Side-chain substitutions in an antibody Fv against a Pseudomonas transcriptional regulator

The target was a helix-turn-helix transcriptional regulator from Pseudomonas: MLGLQQQTRADKMNQNLLKFETVAAKVQLSRKSIYDKIRNNQFPKPRKLGRASRWIESEINDWIQLLPTSASV

The starting Fv, with its heavy chain (HC) and light chain (LC) each numbered sequentially, was: VH: EVKLEESGGGLVQPGGSMKLSCATSGFSLSKRIMDWVRQSPEKGLEWVAEIETKSKNYATYYAESVKGRFTISRDDSKRRVYLQMNTLRAEDTGIYYCTGNGKHNLFIAYWGQGTLVTVSA VL: DVVMTQTPLSLPVSLGNQASISCRSSQSLVSSNGSNHLHWYLQKPGQSPKLLIYKGYIRASGVPDRFSGSGSGTDFTLKISRVEAEDLGVYFCSQDLNYPITFGSGTKLEIK

Predicted structure:
């Protein structure tokens, strides 16, 4: 019923794709560490573009932003 | 450490007005989309209002139930977000949370502790 | 408005057992970039909600690996593999793809 009046919030998002090397540099982790975390649902999964893996930049940036601070207080 | 601290709640009669304030610290408020969400036993969690950043001209959005009565605003230099509530109704009773996004996405990542608003005759 | 339907509304579980919570949306929550705009929050007794899982499956920092999220589109599941006492509270799913942002009615996790 209300679809004609709904406003999509996702229209506000700008999304860039990152290749693995850029992701690894941004998070400062090894390939093994990144993929271990992906297996454990602790890191954003890539999209496939043909044979290539690409990550959504905003997901990587938010992952960094949401890391705990050291004292955890 | 991100902190969102609401204040300004209390008891008010129907038809009255109240202004809530949210003090923010531990992040750059100017870079965050900020929302108010309320909670009541009858309706659960209910999104109320949202305000964009300066780069989006501080655009505001409201739930239909509050449109025309509530105004969300922000003062980034003072690190505060506000909710002006006019023409209050019993249905507006609830705990009001100040919330902030994860900066680079739209989802709510941080919640304050809430301030109780009671609208009763 | 996008309706978020959670089942069950009350979930009594013995410590150490698995818990499973369903969230269904009246519309697809997949954005144009393929991300699911479905998030899970936990409200422990006497506290405000806190982010548990975002984008359907990514655990927020500090969330134990016994929590997992899955699903896509309109059908999402939160699982707790071995429930502990600290897991008690009300679990909410939420969508933020469309205005208004909407929440499920919550699932109260209780120890039986």
């Amino acid at each position: 019923m209300l679809g004609l009046q709904q406003q999509t919030r996702a229209d506000k998002m700008n999304q860039n794709l990152l290749k693995f090397e850029t992701v690894a540099a941004k998070v400062q982790l090894s390939r093994k560490s990144i993929y271990d975390k992906i297996r454990n649902n602790q890191f954003p999964k890539p999209r496939k573009l043909g044979r290539a893996s690409r990550w959504i930049e905003s997901e990587i940036n938010d992952w960094i932003q949401l890391l705990p601070t050291s004292a955890s207080v | 450490e991100v902190k969102l601290e609401e204040s300004g709640g209390g008891l008010v009669q129907p038809g009255g007005s109240m202004k809530l304030s949210c003090a923010t610290s531990g992040f750059s408020l100017s870079k965050r989309i900020m929302d108010w969400v309320r909670q009541s036993p009858e309706k659960g969690l209910e999104w109320v209002a949202e305000i964009e950043t300066k780069s989006k001209n501080y655009a505001t959005y409201y739930a239909e139930s509050v449109k025309g009565r509530f105004t969300i605003s922000r003062d980034d230099s003072k690190r505060r977000v506000y909710l002006q509530m006019n023409t209050l109704r019993a249905e507006d009773t609830g705990i009001y949370y100040c919330t902030g996004n994860g900066k680079h996405n739209l989802f709510i990542a941080y919640w304050g502790q809430g301030t109780l608003v009671t609208v009763s005759a | 408005d996008v309706v978020m339907t959670q089942t069950p509304l009350s979930l009594p579980v013995s410590l150490g057992n698995q818990a499973s919570i369903s969230c269904r949306s009246s519309q697809s929550l997949v954005s144009s970039n393929g991300s699911n705009h479905l998030h899970w929050y936990l409200q422990k007794p006497g506290q405000s909600p806190k982010l548990l899982i975002y984008k359907g499956y990514i655990r927020a920092s500090g969330v134990p690996d016994r929590f997992s999220g899955s699903g896509s589109g309109t059908d999402f599941t939160l699982k707790i593999s071995r429930v502990e006492a600290e897991d008690l509270g009300v679990y909410f799913c939420s969508q933020d793809l469309n205005y208004p942002i909407t929440f499920g009615s919550g699932t109260k996790l209780e120890i039986k």

All structures and changes in binding described here were computed, not measured.

The first variant changed LC Leu97 to Ala in CDR-L3, where the leucine's main chain had hydrogen-bonded to that of target Arg9 and Ala10. In the model, this appeared to leave the Fv better at binding, and the variant became the template. Alanine kept those bonds and packed against target Gln7, while LC Val30 gained a backbone bond to Gln7 and LC Tyr99 lost its hold on it. The smaller side chain probably let this target loop settle differently.

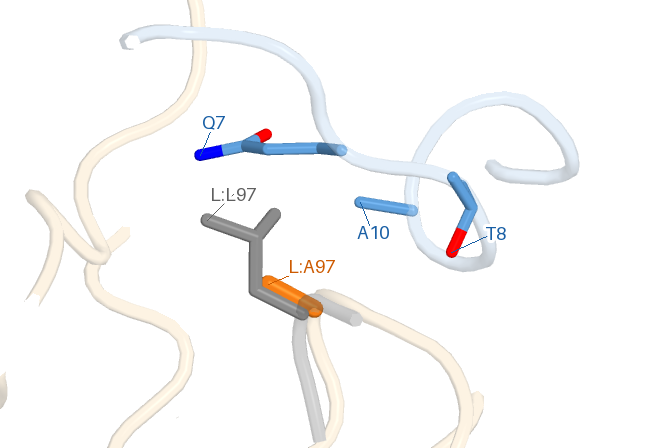
LC Leu97 to Ala beside target Gln7, Thr8 and Ala10, with the old side chain gray, the new one orange and target residues blue. The close-ups each come from a single predicted structure, whose polar contacts are dashed; the description keeps to bonds found in a majority of the models.

Variant 2 combined HC Glu52 to Asp with HC His104 to Tyr. The glutamate had formed a salt bridge with target Lys12, and the histidine had rested against target Asn61. Together the substitutions gave a severely compromised predicted affinity, and neither was retained. The Fv could not be placed reliably on the target. The shorter aspartate may have fallen short of the lysine, although its effect was not isolated.

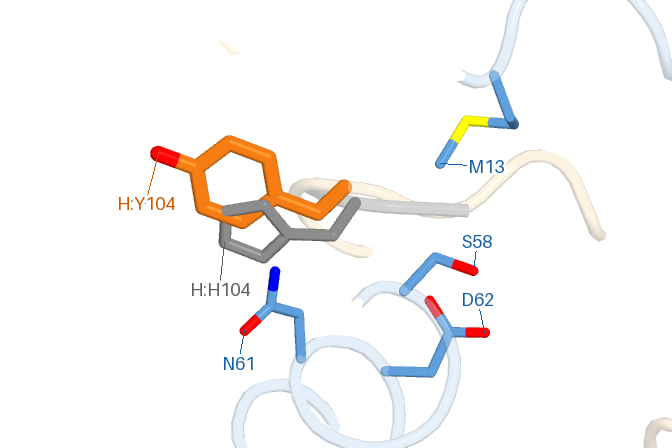
HC His104 to Tyr with target Met13, Ser58, Asn61 and Asp62.

Variant 3 changed HC Lys56 to Arg and LC Ser31 to Asp, residues that had only grazed target Lys12 and Gln7, respectively. In this variant, the modelled interaction was greatly weakened, and the template was kept. No dependable binding arrangement emerged, so the contacts could not show which substitution was responsible.

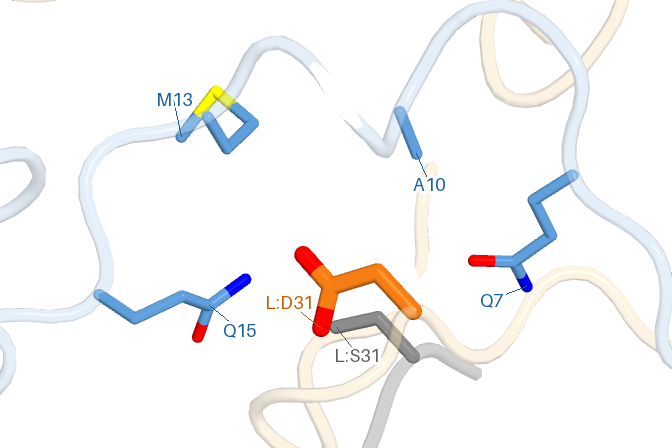
LC Ser31 to Asp, overlaid on the template's pose, with target Gln7, Ala10, Met13 and Gln15.

Variant 4 paired HC His104 to Tyr with LC Ser31 to Asp, replacing the residues next to target Asn61 and Gln7. According to the structural model, the pair decreased binding, and it was set aside. The position of the Fv was again uncertain. Both variants containing LC Asp31 had fared poorly, which cast suspicion on a negative charge there without proving it harmful.

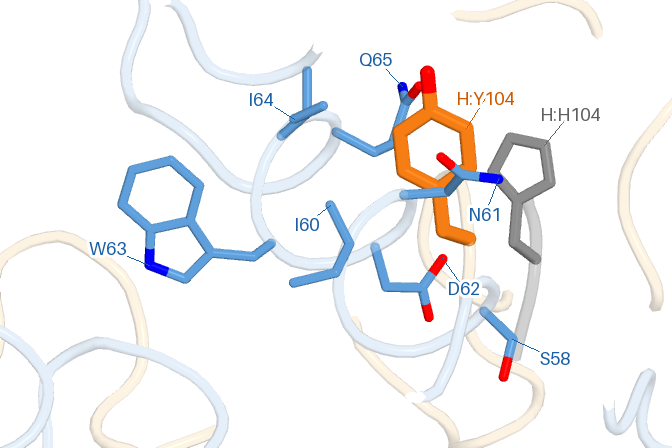
HC His104 to Tyr, overlaid on the template's pose, with target Ser58, Asn61, Asp62 and Gln65.

Variant 5 carried only HC Lys56 to Arg, at the CDR-H2 position that brushed target Lys12. Its predicted affinity was classed as severely compromised, and lysine was retained. No trustworthy complex was obtained, and this substitution alone could have accounted for variant 3. Since the charge was unchanged, arginine's bulkier tip may have been at fault, but the lysine's faint contact explained little.

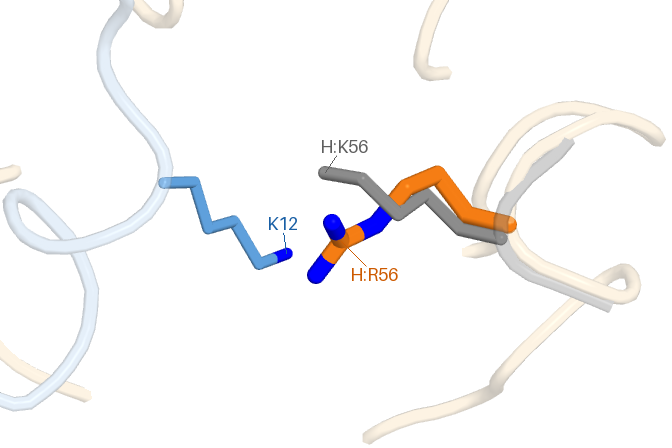
HC Lys56 to Arg, overlaid on the template's pose, with target Lys12.

Variant 6 changed HC Gly102 to Ala in CDR-H3, where glycine had lain just within reach of target Asp62. The variant was expected to bind more strongly than the template and replaced it. Alanine itself still made little contact, but HC Lys103 gained a backbone hydrogen bond to target Asp62, HC His104 packed against the same residue, and LC Ser35 bonded to target Arg47. Alanine is less flexible than glycine and may have steadied the loop against the target helix.

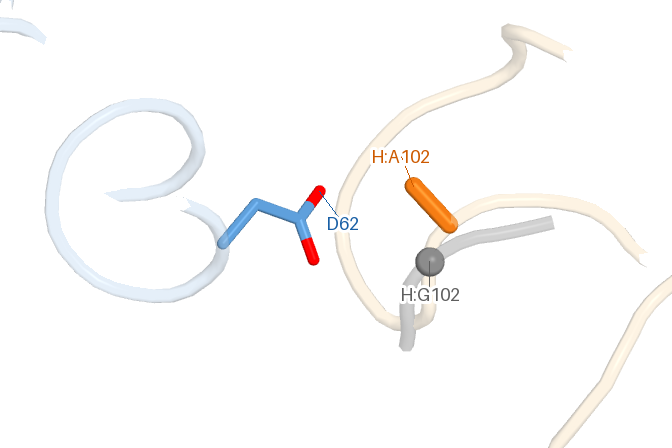
HC Gly102 to Ala with target Asp62.

Variant 7 shortened two side chains, HC Arg32 to Ala and LC Ser31 to Gly, which had made marginal contact with target Gln65 and Gln7. In the model, the Fv appeared no better or worse at binding, so the template stood. HC Ala32 had no lasting contact, and LC Gly31 skimmed target Ala10. Gains elsewhere, including a bond from LC Ser32 to target Asp11, perhaps offset a looser grip by HC Lys103 and His104 on the helix.

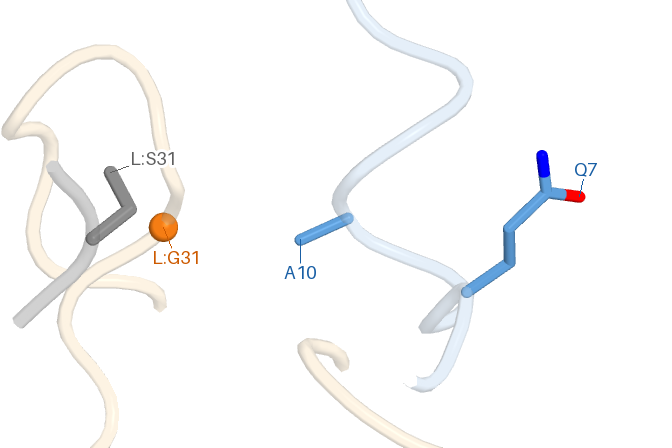
LC Ser31 to Gly with target Gln7 and Ala10.

Variant 8 changed HC His104 to Phe and LC Tyr54 to Phe. The histidine had packed against target Ser58, Asn61 and Asp62, and the tyrosine against target Leu66. Introduced into the Fv, the pair gave a compromised predicted affinity and was dropped. Both phenylalanines preserved the earlier contacts, and only the packing of LC Asn33 on target Gln15 disappeared, leaving the result largely unexplained. Each substitution removed side-chain polarity, which may have mattered at either site.

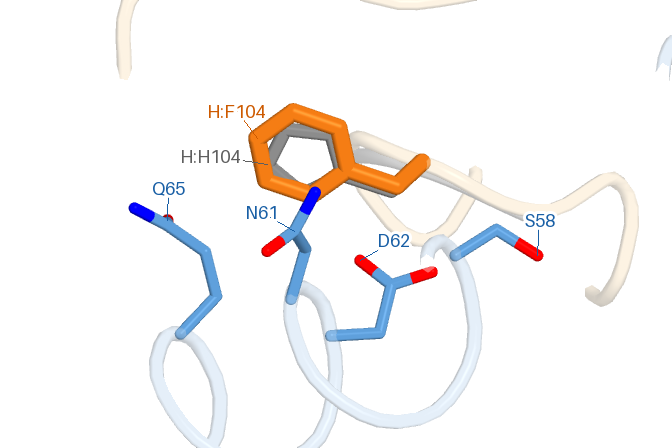
HC His104 to Phe with target Ser58, Asn61, Asp62 and Gln65.

Variant 9 joined HC His104 to Tyr with LC Asp96 to Gln. The histidine had lain along target Ser58, Asn61 and Asp62, while the aspartate had held target Arg9 through a salt bridge and a backbone hydrogen bond. The modelled interaction was strengthened, and this variant became the template. Tyrosine kept the histidine's contacts, and glutamine kept the backbone bond. Target Arg9 now formed a salt bridge with HC Asp35 and a hydrogen bond with HC Asn101, which plausibly compensated for the lost charge. Neither substitution could be credited alone, but tyrosine at HC 104 was evidently acceptable in this setting.

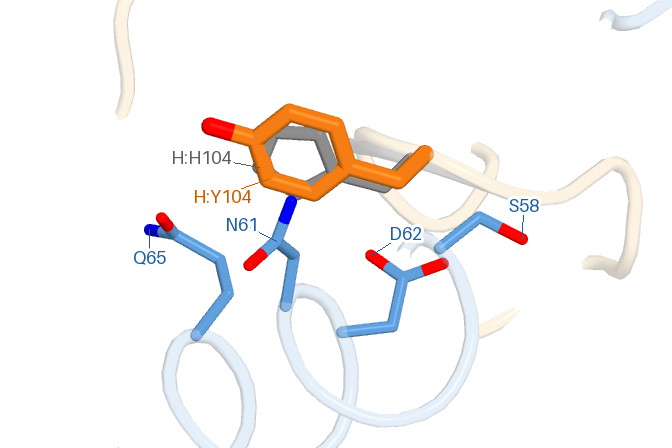
HC His104 to Tyr with target Ser58, Asn61, Asp62 and Gln65.

Variant 10 changed LC Ser35 to Thr and LC Tyr57 to Gln. The serine had hydrogen-bonded to target Arg47 and Glu59; the tyrosine had packed against target Asn41 and Lys45 and bonded to the latter's backbone. According to the structural model, binding decreased sharply, and both were rejected. Threonine maintained the serine's bonds, whereas glutamine reached only target Lys45. Loss of the broad aromatic surface was the likelier cause, though threonine's added methyl group could also have contributed.

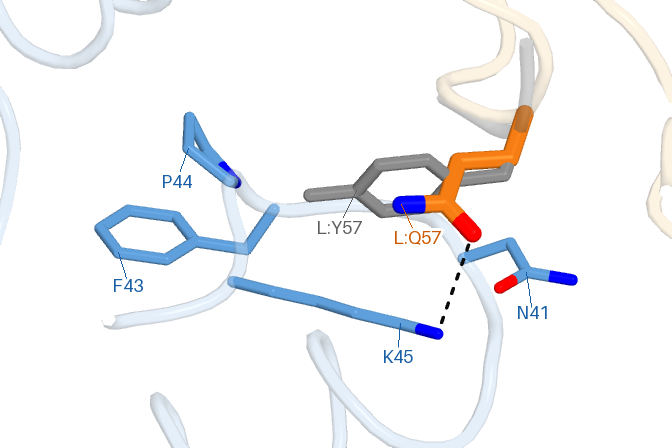
LC Tyr57 to Gln with target Asn41, Phe43, Pro44 and Lys45.

Variant 11 changed LC Asn33 to Leu and LC Asn98 to Gln. The former had touched target Ile56 and bonded through its backbone to target Arg47, and the latter had hydrogen-bonded to target Gln7 and Thr8. Predicted affinity was classed as improved, and both substitutions entered the template. Leucine kept the old contacts and added packing on target Gln15, while glutamine gave up Thr8 but bonded to and packed against Gln7. A nonpolar side chain probably suited the surface of target Ile56, although the two effects were not separated.

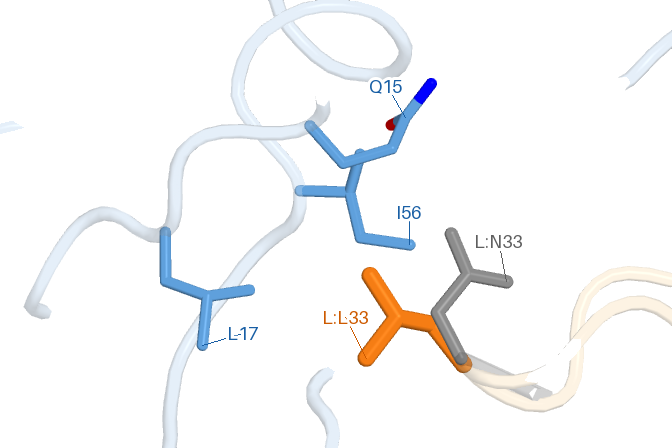
LC Asn33 to Leu with target Gln15, Leu17 and Ile56.

Variant 12 combined HC Leu106 to Gly with LC Ser32 to Arg. The leucine had packed on target Arg9 and bonded to it through the backbone, and the serine had no stable partner. Binding was expected to be on par with the template, which stayed in place. Glycine lost the packing but kept the bond, and arginine only brushed target Leu4 and Asp11. The main chain thus seemed to supply the important contact at HC 106.

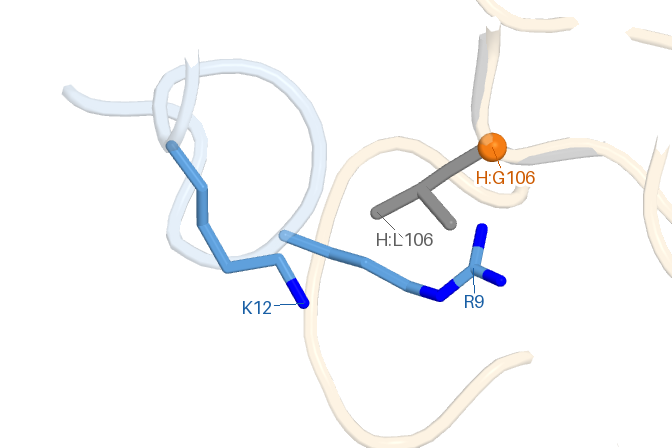
HC Leu106 to Gly with target Arg9 and Lys12.

Variant 13 changed LC Ile58 to Ser and LC Gln98 to Arg, replacing residues that had packed on target Pro44 and bonded to target Gln7, respectively. In the model, the pair appeared to leave the Fv far worse at binding, and it was discarded. Serine lost touch with the target, and arginine only grazed target Thr8 and Arg9. LC Ser28 and Val30 also lost their backbone bonds to target Gln7. Removing a hydrophobic contact and placing a positive charge near target Arg9 could each have been costly.

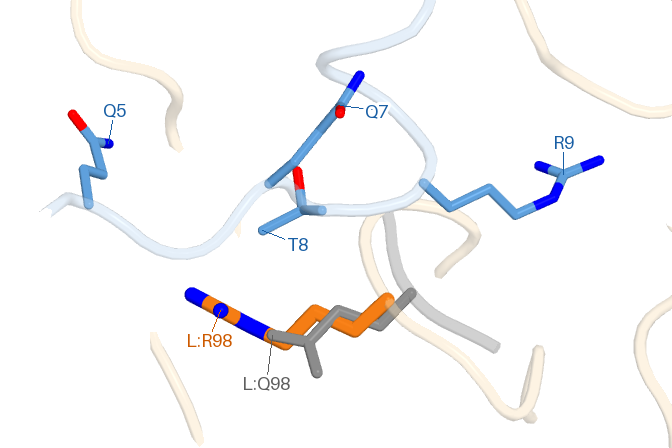
LC Gln98 to Arg with target Gln5, Gln7, Thr8 and Arg9.

Variant 14 paired HC Leu106 to Gly with LC Ala60 to Leu. HC Leu106 had packed on and backbone-bonded to target Arg9, whereas the alanine in CDR-L2 had made no persistent contact. The pair gave an improved predicted affinity and was carried forward. Glycine again kept the backbone bond, and the new leucine reached target Leu66. Because the other glycine-containing variant had been neutral, this added hydrophobic contact was the probable source of the gain, though it was never tested alone.

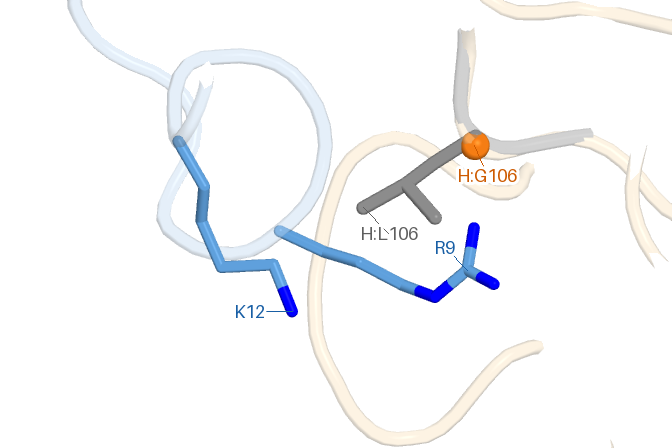
HC Leu106 to Gly with target Arg9 and Lys12.

Variant 15 changed HC Asn105 to His and HC Tyr110 to Leu. The asparagine had hydrogen-bonded to target Ser58 and Asp62, and the tyrosine had lightly touched target Leu66. The modelled interaction was greatly weakened, and the template was retained. Histidine kept most of the bonds and packed on target Glu59, but lost the bond to the Ser58 backbone; leucine made no lasting contact. These modest changes did not fully explain so large an effect, and either substitution may have disturbed the shape of CDR-H3.

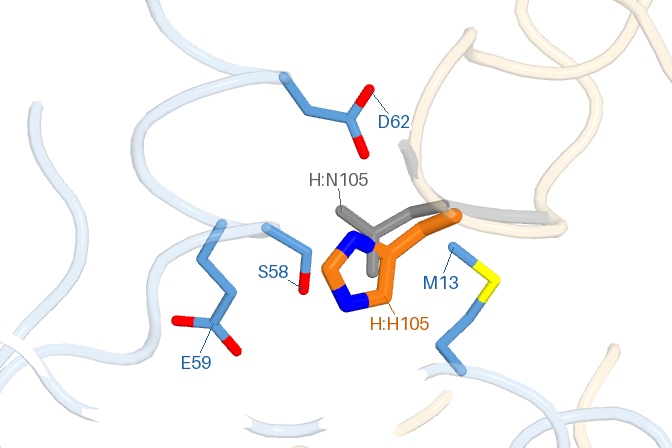
HC Asn105 to His with target Met13, Ser58, Glu59 and Asp62.

Variant 16 changed HC Tyr104 to Gln and LC Ser35 to Lys. The tyrosine had covered target Ser58, Asn61 and Asp62, and the serine had linked target Arg47 and Glu59. According to the structural model, binding decreased, and neither substitution was kept. Glutamine gained a hydrogen bond to target Asn61 but stopped packing on Asp62. Lysine formed a salt bridge with target Glu59 and reached Lys45 and Ile56, but lost the bond to Arg47. The new contacts apparently did not repay the loss of the ring, the small hydroxyl side chain, or both.

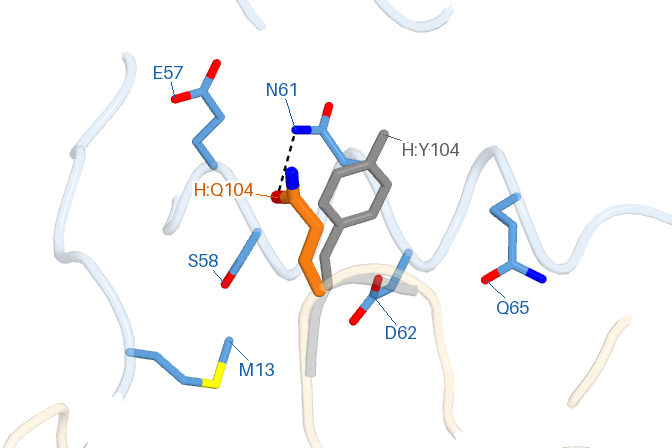
HC Tyr104 to Gln with target Ser58, Asn61, Asp62 and Gln65.

The best design overall was variant 14, which had a confidently modelled interface and was predicted to bind far better than the starting Fv. It carried HC Ala102, Tyr104 and Gly106, and LC Leu33, Leu60, Gln96, Ala97 and Gln98.

Its sequence was: VH: EVKLEESGGGLVQPGGSMKLSCATSGFSLSKRIMDWVRQSPEKGLEWVAEIETKSKNYATYYAESVKGRFTISRDDSKRRVYLQMNTLRAEDTGIYYCTGNAKYNGFIAYWGQGTLVTVSA VL: DVVMTQTPLSLPVSLGNQASISCRSSQSLVSSLGSNHLHWYLQKPGQSPKLLIYKGYIRLSGVPDRFSGSGSGTDFTLKISRVEAEDLGVYFCSQQAQYPITFGSGTKLEIK

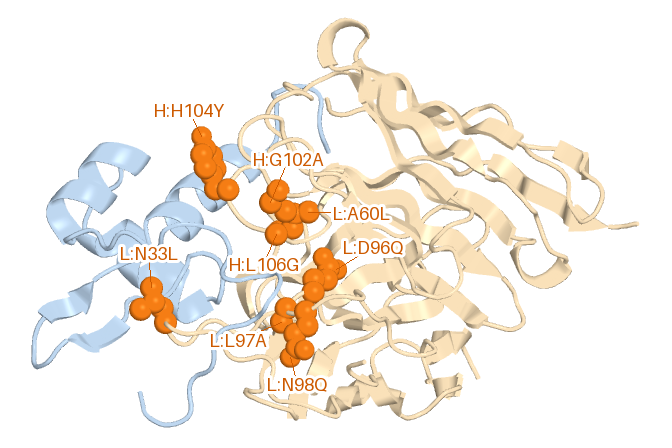
The whole final complex, with the target pale blue, the Fv pale orange and side chains that differ from the start as orange spheres.

The predictions favored acidic partners for target Arg9 and Lys12, supplied by HC Asp35, Glu50 and Glu52. The target loop from Gln7 to Ala10 was held largely by backbone bonds, with a small residue preferred at LC 97 and neutral glutamines accepted on either side. Along the target helix bearing Ser58, Asn61 and Asp62, the favored combination was alanine at HC 102, a polar aromatic ring at HC 104 and asparagine at HC 105. Target Arg47 and Glu59 were well served by LC Ser35, with LC Lys55 also pairing with Glu59.

Nonpolar side chains suited target Ile56, Pro44 and Leu66, met by LC Leu33, Ile58 and Leu60, and the ring of LC Tyr57 spanned target Asn41 and Lys45. The clearest substitution to avoid was arginine at HC 56. With less certainty, because they were tested in pairs, the predictions also disfavored shortening HC Glu52, enlarging LC Ser35 or HC Asn105, replacing LC Tyr57 or Ile58 with smaller polar residues, and introducing aspartate at LC 31 or arginine at LC 98.